# Sequence changes in a nanobody against a transposase helix-turn-helix protein

The target is a putative transposase helix-turn-helix domain-containing protein from Pseudomonadota.

Target sequence: MIIRKAYKFLLKTTPDINAKMAQYAGNCRFLWNKALAINLFKLQNKQKICYYQELDFFSKLWKKSEEYGFLTLSPAQTIQQTLKQLERAFKDAFDKNQPLKRMPTFKKKGEVNSFSFPQGFKIDKNGKRIFLPKIGWVNVRKSQAILGKAKKSLFHKKESTGLFQSKLNKK

Starting nanobody, numbered sequentially along the chain: EVKLVESGGGLVQPGGSLRLSCAASGSISSIITVGWYRQTPGKQRDLVADIIFEVDINYGDSVKGRFTISRDNTKNTVYLQMNSLKPEDTAVYYCYGDGPNNEDYWGQGTQVTVSS

Predicted structure:
Amino acid sequence: MIIRKAYKFLLKTTPDINAKMAQYAGNCRFLWNKALAINLFKLQNKQKICYYQELDFFSKLWKKSEEYGFLTLSPAQTIQQTLKQLERAFKDAFDKNQPLKRMPTFKKKGEVNSFSFPQGFKIDKNGKRIFLPKIGWVNVRKSQAILGKAKKSLFHKKESTGLFQSKLNKK
Amino acid sequence: EVKLVESGGGLVQPGGSLRLSCAASGSISSIITVGWYRQTPGKQRDLVADIIFEVDINYGDSVKGRFTISRDNTKNTVYLQMNSLKPEDTAVYYCYGDGPNNEDYWGQGTQVTVSS
């Protein structure tokens, strides 16, 4: 039996950690919007859009440029996950069996912005702290027992607090 | 860091035209949304026009059909062509940028006055 459960945690953060998380969310929003703009331009010119593999290649080139080098401040996993989410959004929009799915849209400042780790995060034995790449250990205000292995963590930067969501699939 | 500097404001008669320019000190290619807001004394800044990268343009209702925004990334400049100007268009016009780190960039403003 596969059990899916999401655990919602409130993070106890410092100003420095808040700034880093805000940077990660902002970089993911930039990346989503940049990749979306590329694909909308291609659609307007009746060209094939770019999916994850091409967009990931572009992101590596952007990280080496002076103009987009700020993307190196984010963990690579958050960038890759953002591009995979955009690919899924386009594939869903083109799926004839999902006629109600619409084209992905630009993400506006002030909307819920997030980043996620498919791996590389850790939860300590007591569930009181969460390790995040490039940030380190962050305290959780309310600990909660997690059944099974956490598969993905999603972070929302909202009102100066971080929200941790972990989804458990099969094991 | 990007700095935004407006130019092209001035006095113009009703029905006339002006073209505003906003020069950036850095690359505007990394700025998601660039645009123009305007403000009259004692009121909030109102959206005039913005453009997301090179593809998604929005106008305020009162300027649709009269104003045109454009973005030239090679010159790091955003333009606002204002035609058929009315006295109600009198305001300070600000250049705005939505940066990649969720920072807002604002110019210092340029005065546009539409008066006989």
């Amino acid at each position: 039996m596969i059990i899916r459960k999401a655990y919602k945690f409130l993070l106890k953060t410092t100003p420095d950690i808040n700034a880093k998380m805000a940077q990660y969310a902002g970089n993911c929003r930039f990346l989503w919007n940049k990749a979306l703009a590329i694909n909308l331009f291609k659609l307007q010119n009746k060209q094939k859009i770019c999916y994850y593999q091409e967009l990931d290649f572009f992101s590596k080139l952007w990280k080496k440029s002076e103009e987009y080098g700020f993307l190196t401040l984010s963990p690579a996993q958050t960038i890759q996950q953002t591009l995979k989410q955009l690919e899924r959004a386009f594939k869903d929009a083109f799926d004839k069996n999902q006629p109600l799915k619409r084209m992905p849209t630009f993400k506006k400042k002030g909307e819920v912005n997030s980043f996620s780790f498919p791996q590389g995060f850790k939860i300590d034995k007591n569930g009181k702290r969460i390790f995040l790449p490039k940030i380190g250990w962050v305290n959780v205000r309310k600990s909660q027992a997690i059944l099974g292995k956490a598969k993905k963590s999603l972070f929302h930067k909202k009102e100066s607090t971080g929200l941790f969501q972990s989804k458990l699939n099969k094991k | 860091e990007v700095k935004l500097v407006e130019s092209g404001g001035g006095l113009v008669q009703p029905g006339g035209s002006l073209r505003l320019s906003c020069a950036a000190s850095g690359s505007i290619s990394s700025i998601i949304t660039v645009g123009w807001y305007r403000q009259t004394p004692g009121k909030q800044r109102d959206l005039v026009a913005d453009i997301i990268f090179e593809v998604d343009i929005n106008y305020g209702d009162s300027v649709k059909g009269r104003f045109t925004i454009s973005r030239d990334n090679t010159k790091n400049t955003v333009y606002l062509q204002m035609n058929s100007l009315k006295p109600e268009d009198t305001a300070v016009y600000y250049c705005y940028g939505d940066g990649p780190n969720n920072e807002d960039y604002w110019g210092q403003g340029t005065q546009v006055t539409v008066s006989s």

All structures and outcomes here are computed, with each change judged from a predicted complex and nothing measured.

## Step 1: S30D

With S30D, predicted binding drops sharply. Binder S30, in CDR1, rests against target Y68, while neighbouring S27 and S29 hydrogen-bond to target E67. The variant has no reliable pose, but an aspartate this near E67 may be repelled. The starting sequence remains the working design.

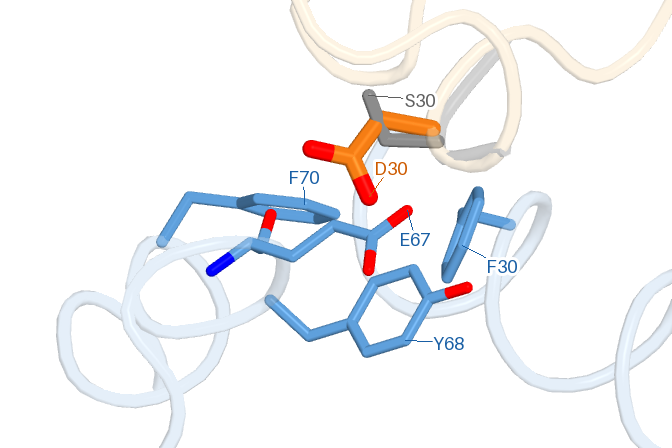
S30D overlaid on the earlier pose near target E67, Y68 and F70, with the old side chain gray, the new one orange and target residues blue. Each close-up shows one of several predicted models, with close polar atoms joined by dashes; a bond that most other predictions lack is treated as absent in the text.

## Step 2: P100E/D104S

The P100E/D104S variant is predicted to bind much worse. In CDR3, P100 lies against target F30 and F70, and D104 forms a salt bridge with target K109. The model cannot place the variant with confidence. A carboxylate facing aromatic rings and a lost ion pair could each be costly, and neither change is kept.

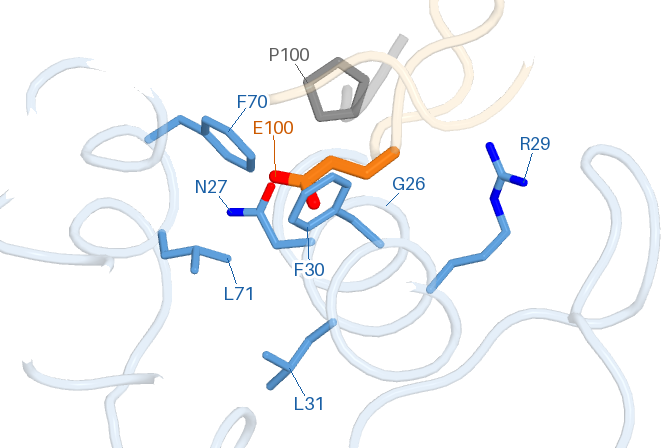
P100E overlaid on the earlier pose, among target N27, R29, F30 and F70.

## Step 3: V55L/D104S

Versus the working design, V55L/D104S is probably a far weaker binder. V55, in CDR2, touches target A37 and F106, where leucine might be too long, and serine again removes the charge that pairs with K109. With two changes and no dependable pose, the cause stays open. Both are dropped.

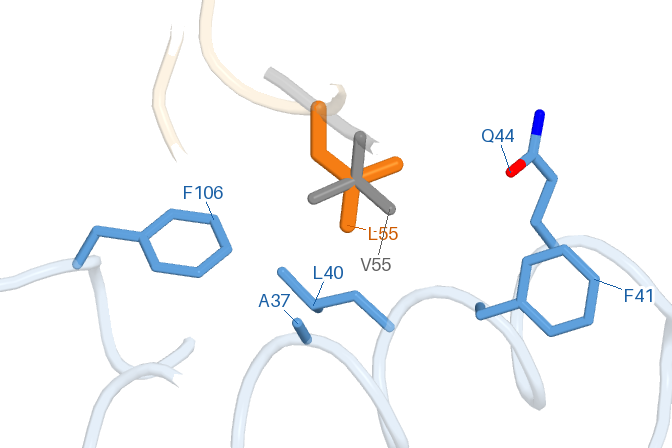
V55L beside target A37, F41 and F106.

## Step 4: I52Y

Modelled binding falls steeply with I52Y. I52, also in CDR2, sits against target F106. Tyrosine could in principle stack on that ring, but no convincing pose emerges, so the space may suit a compact aliphatic side chain better. Isoleucine stays.

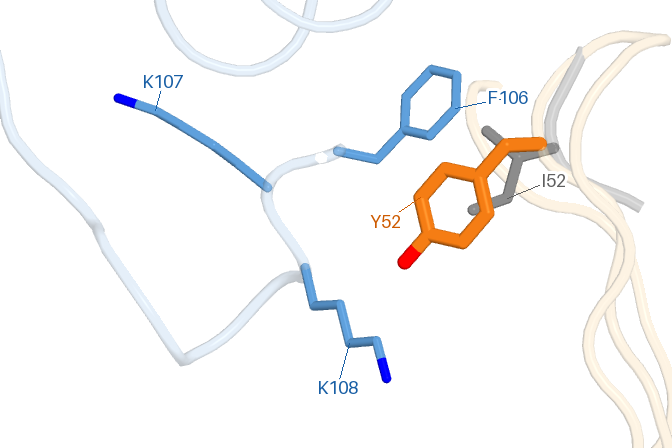
I52Y near target F106, K107 and K108.

## Step 5: S30T/D98F

The S30T/D98F variant is expected to bind far less well. Threonine adds a branch where binder S30 meets target Y68, and phenylalanine removes the salt bridge from CDR3 residue D98 to target R29. The second looks more disruptive, but the pose is too uncertain to tell, and both are discarded.

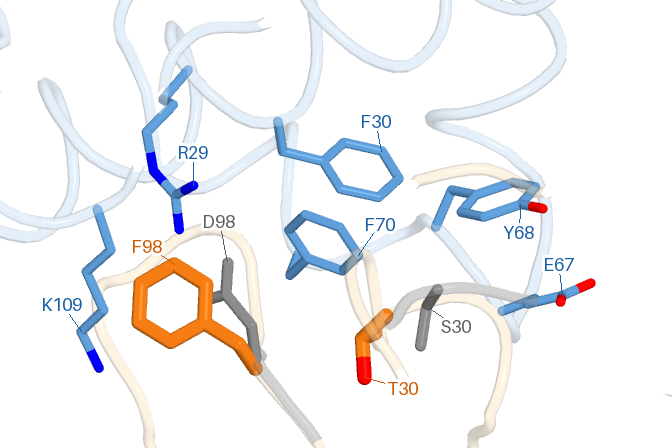
S30T/D98F overlaid on the earlier pose, with target R29, E67, Y68 and K109.

## Step 6: N102D

Against the working design, N102D is probably the weaker binder. N102, in CDR3, hydrogen-bonds to target R29 and lies against K109, with which it also makes a backbone hydrogen bond. Aspartate looks attractive between two positive residues, yet it gives no trustworthy pose. Binder D98 and D104 already pair with them, so another acid may crowd the site with negative charge. Asparagine is retained.

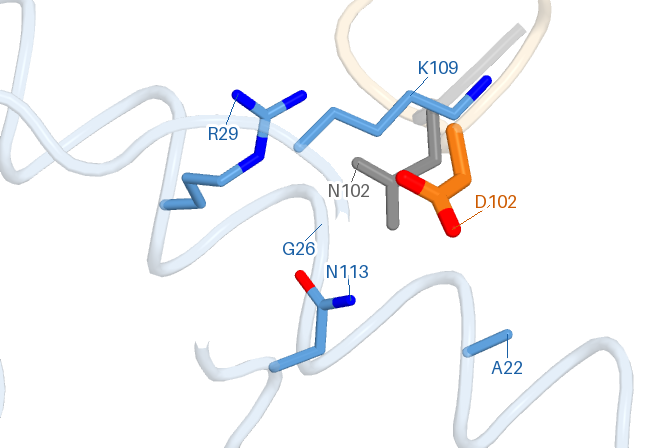
N102D near target G26, R29 and K109.

## Step 7: D56K

Predicted binding rises greatly with D56K. This CDR2 position touches target F106 both before and after, so the contacts alone do not explain the gain. Lysine's methylene chain may suit an aromatic face better than a short carboxylate does, and its charge may interact favourably with the ring. D56K joins the working design.

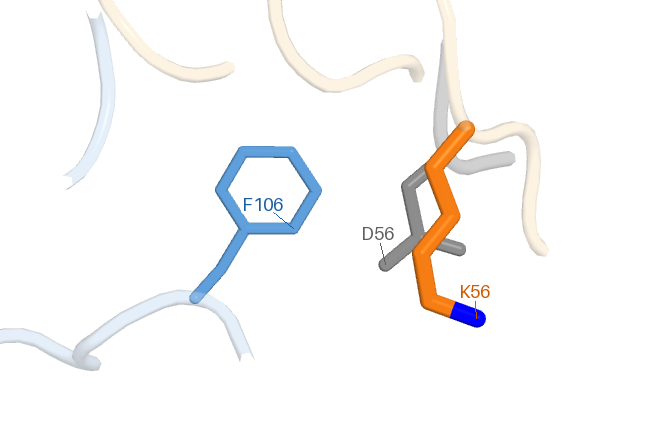
D56K beside target F106.

## Step 8: P100T

The P100T variant is predicted to bind worse. Threonine keeps proline's contacts with target F30 and F70 and adds hydrogen bonds involving backbone atoms to target Q23 and N27. Elsewhere, binder D50 gains a salt bridge to target K108, but binder S30, I32 and V55 lose touch with Y68, N33 and A37, respectively.

Proline's ring restrains the backbone, and releasing it may let the nanobody settle differently, at a cost the new bonds do not repay. Proline stays.

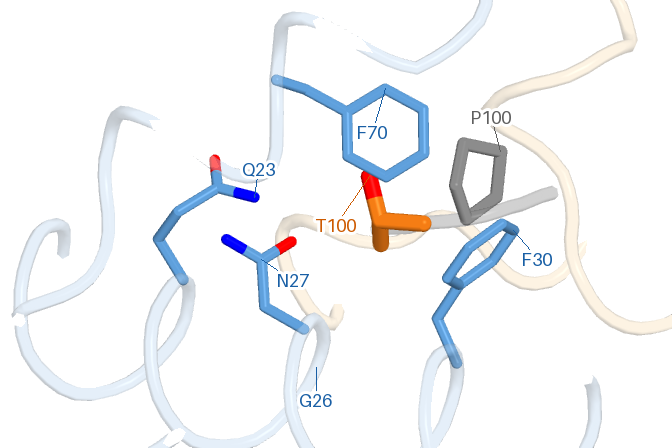
P100T among target Q23, N27, F30 and F70.

## Step 9: D104E

Compared with the working design, D104E is likely the weaker binder. Glutamate preserves the salt bridge to target K109 and also packs against that lysine, so no lost contact accounts for the result. The longer, more flexible side chain may simply cost more to hold in place. The change is dropped.

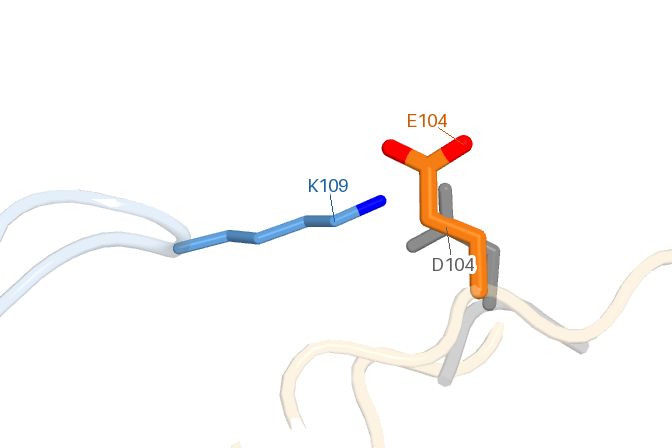
D104E beside target K109.

## Step 10: I31M/E103R

Computed binding improves with I31M/E103R. Position 31 in CDR1 makes no lasting target contact with either side chain, and position 103 in CDR3 only grazes target K109, before and after. Direct contacts offer no explanation, and putting arginine near a lysine is hardly an obvious gain. The effect may come through loop shape or overall charge, and neither change can be credited alone. Both join D56K in the working design.

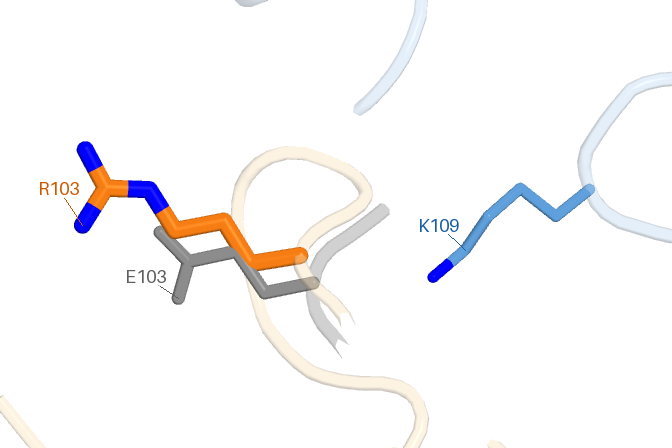
E103R near target K109.

## Step 11: N58D/P100T

The N58D/P100T variant is expected to bind much worse. N58, in CDR2, has no stable contact, and aspartate there only brushes target K108. P100 now touches just F70, whereas threonine reaches F30 as well.

However, the variant loses three interactions of the working design: the backbone hydrogen bond from binder S29 to target Y68, the salt bridge from D98 to K109, and the contact from N101 to Q23. These may outweigh the new packing of CDR1 on E67 and F70. Neither change is kept.

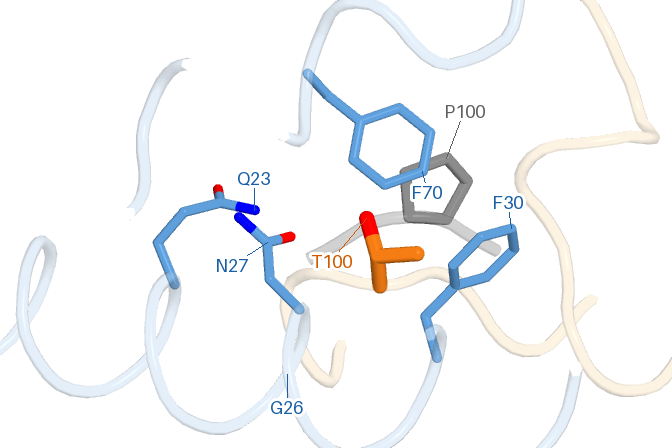
P100T with target Q23, N27, F30 and F70.

## Step 12: F53M/P100R

Versus the working design, F53M/P100R is probably much the weaker binder. F53, in CDR2, spreads across target F30, N33, K34 and A37. Methionine keeps N33 and K34 and reaches F106 but gives up F30 and A37, suggesting that a broad ring covers this helical surface better.

Arginine at 100 touches F30 and F70 and makes a main-chain hydrogen bond with N27, while the same three interactions disappear as in step 11. Either change could be responsible, and both are discarded.

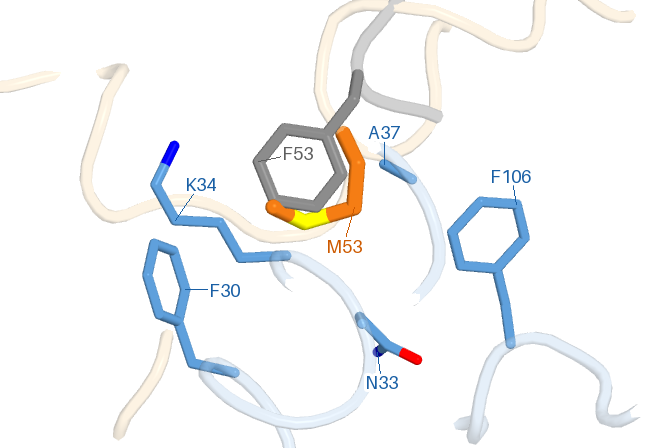
F53M with target F30, N33, K34, A37 and F106.

## Step 13: G99A/N102G

Predicted binding drops with G99A/N102G. G99, in CDR3, makes no persistent contact, and alanine barely reaches target R29. Glycine at 102 keeps the backbone hydrogen bond to K109 but loses asparagine's hydrogen bond to R29 and its packing on G26 and K109. Binder F53 also leaves A37, and I32 leaves N33, although D50 and I52 pick up K108. Losing the amide is a plausible cause, though it is not isolated here. The working design is unchanged.

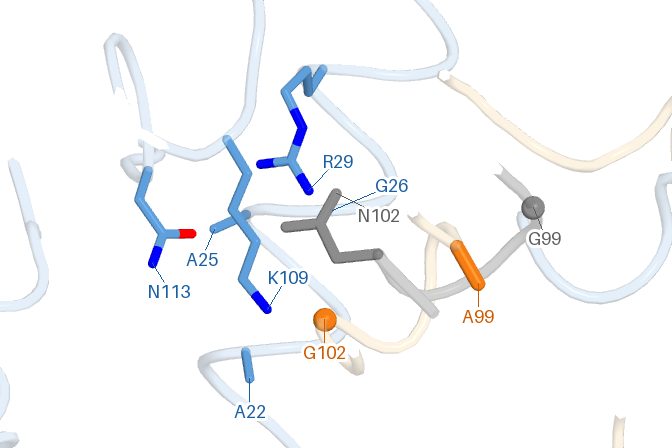
G99A/N102G near target G26, R29 and K109.

## Step 14: P100T/N102G

The P100T/N102G variant is modelled as binding worse. Threonine adds contact with target F30 and a backbone hydrogen bond to Q23, while glycine again retains only the backbone bond to K109. The I32 contact with N33 and the V55 contact with A37 disappear, as with P100T alone, which hints that altering CDR3 shifts the other loops. Neither change is carried forward.

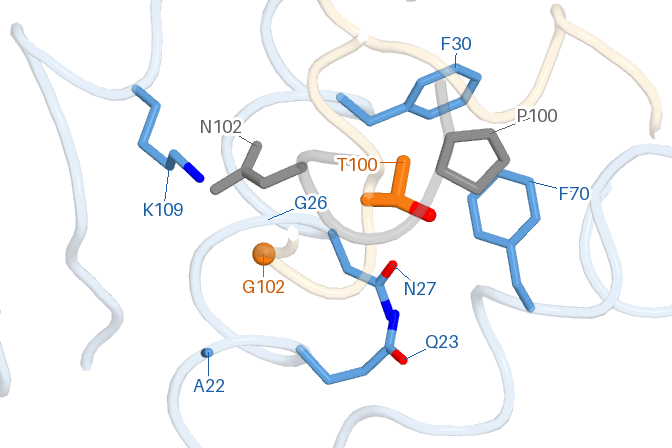
P100T/N102G among target Q23, G26, F30, F70 and K109.

## Step 15: G99A/P100T

Relative to the working design, G99A/P100T is probably the weaker binder. Alanine again only skims target R29, and threonine touches F30 and F70 and bonds to Q23. Binder D50 gains its salt bridge to K108, but S29 loses its bond to Y68, and I32 and V55 again leave N33 and A37. N102 is intact here, so the shared pattern points towards the missing proline without clearing G99A. Both changes are dropped.

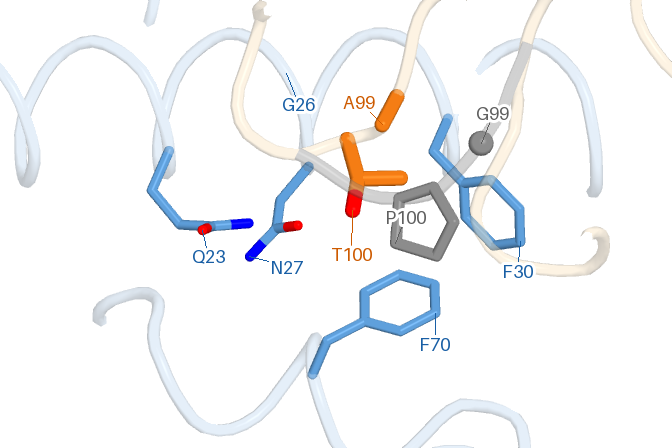
G99A/P100T near target Q23, N27, F30 and F70.

## The resulting design

The best design carries I31M/D56K/E103R. It is predicted to bind far better than the starting nanobody, although its modelled interface is only moderately confident.

Final sequence: EVKLVESGGGLVQPGGSLRLSCAASGSISSMITVGWYRQTPGKQRDLVADIIFEVKINYGDSVKGRFTISRDNTKNTVYLQMNSLKPEDTAVYYCYGDGPNNRDYWGQGTQVTVSS

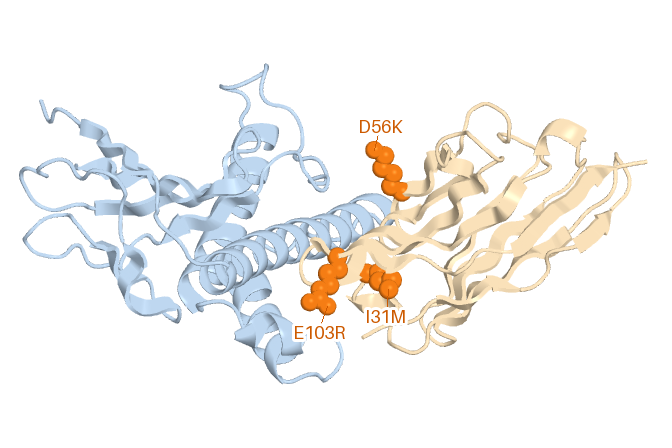
The final complex, with the target pale blue, the binder pale orange and the side chains of I31M/D56K/E103R as orange spheres.

## What this target wants

The predictions favor nonpolar cover for the target's helical face, with binder I32 on R29, F30 and N33, and aromatic F53 across F30, N33, K34 and A37. Around target F106, they favor compact aliphatic residues at binder 52 and 55, and lysine over aspartate at 56, the clearest single gain.

In CDR3, they favor proline at 100 against target F70, and short acids at 98 and 104 with a neutral amide at 102 to engage target R29 and K109. In CDR1, serines at 29 and 30 suit target E67 and Y68. M31 and R103 help as a pair, for reasons the contacts leave unclear. Preferences at 53, 55 and 98 rest only on paired changes, and those at 29 and 32 on contacts alone.

The predictions argue against an acid at 30 or 102, tyrosine at 52, a longer acid at 104 and replacing P100. Extra hydrogen bonds or salt bridges are no guarantee of better predicted binding, especially when packing elsewhere gives way.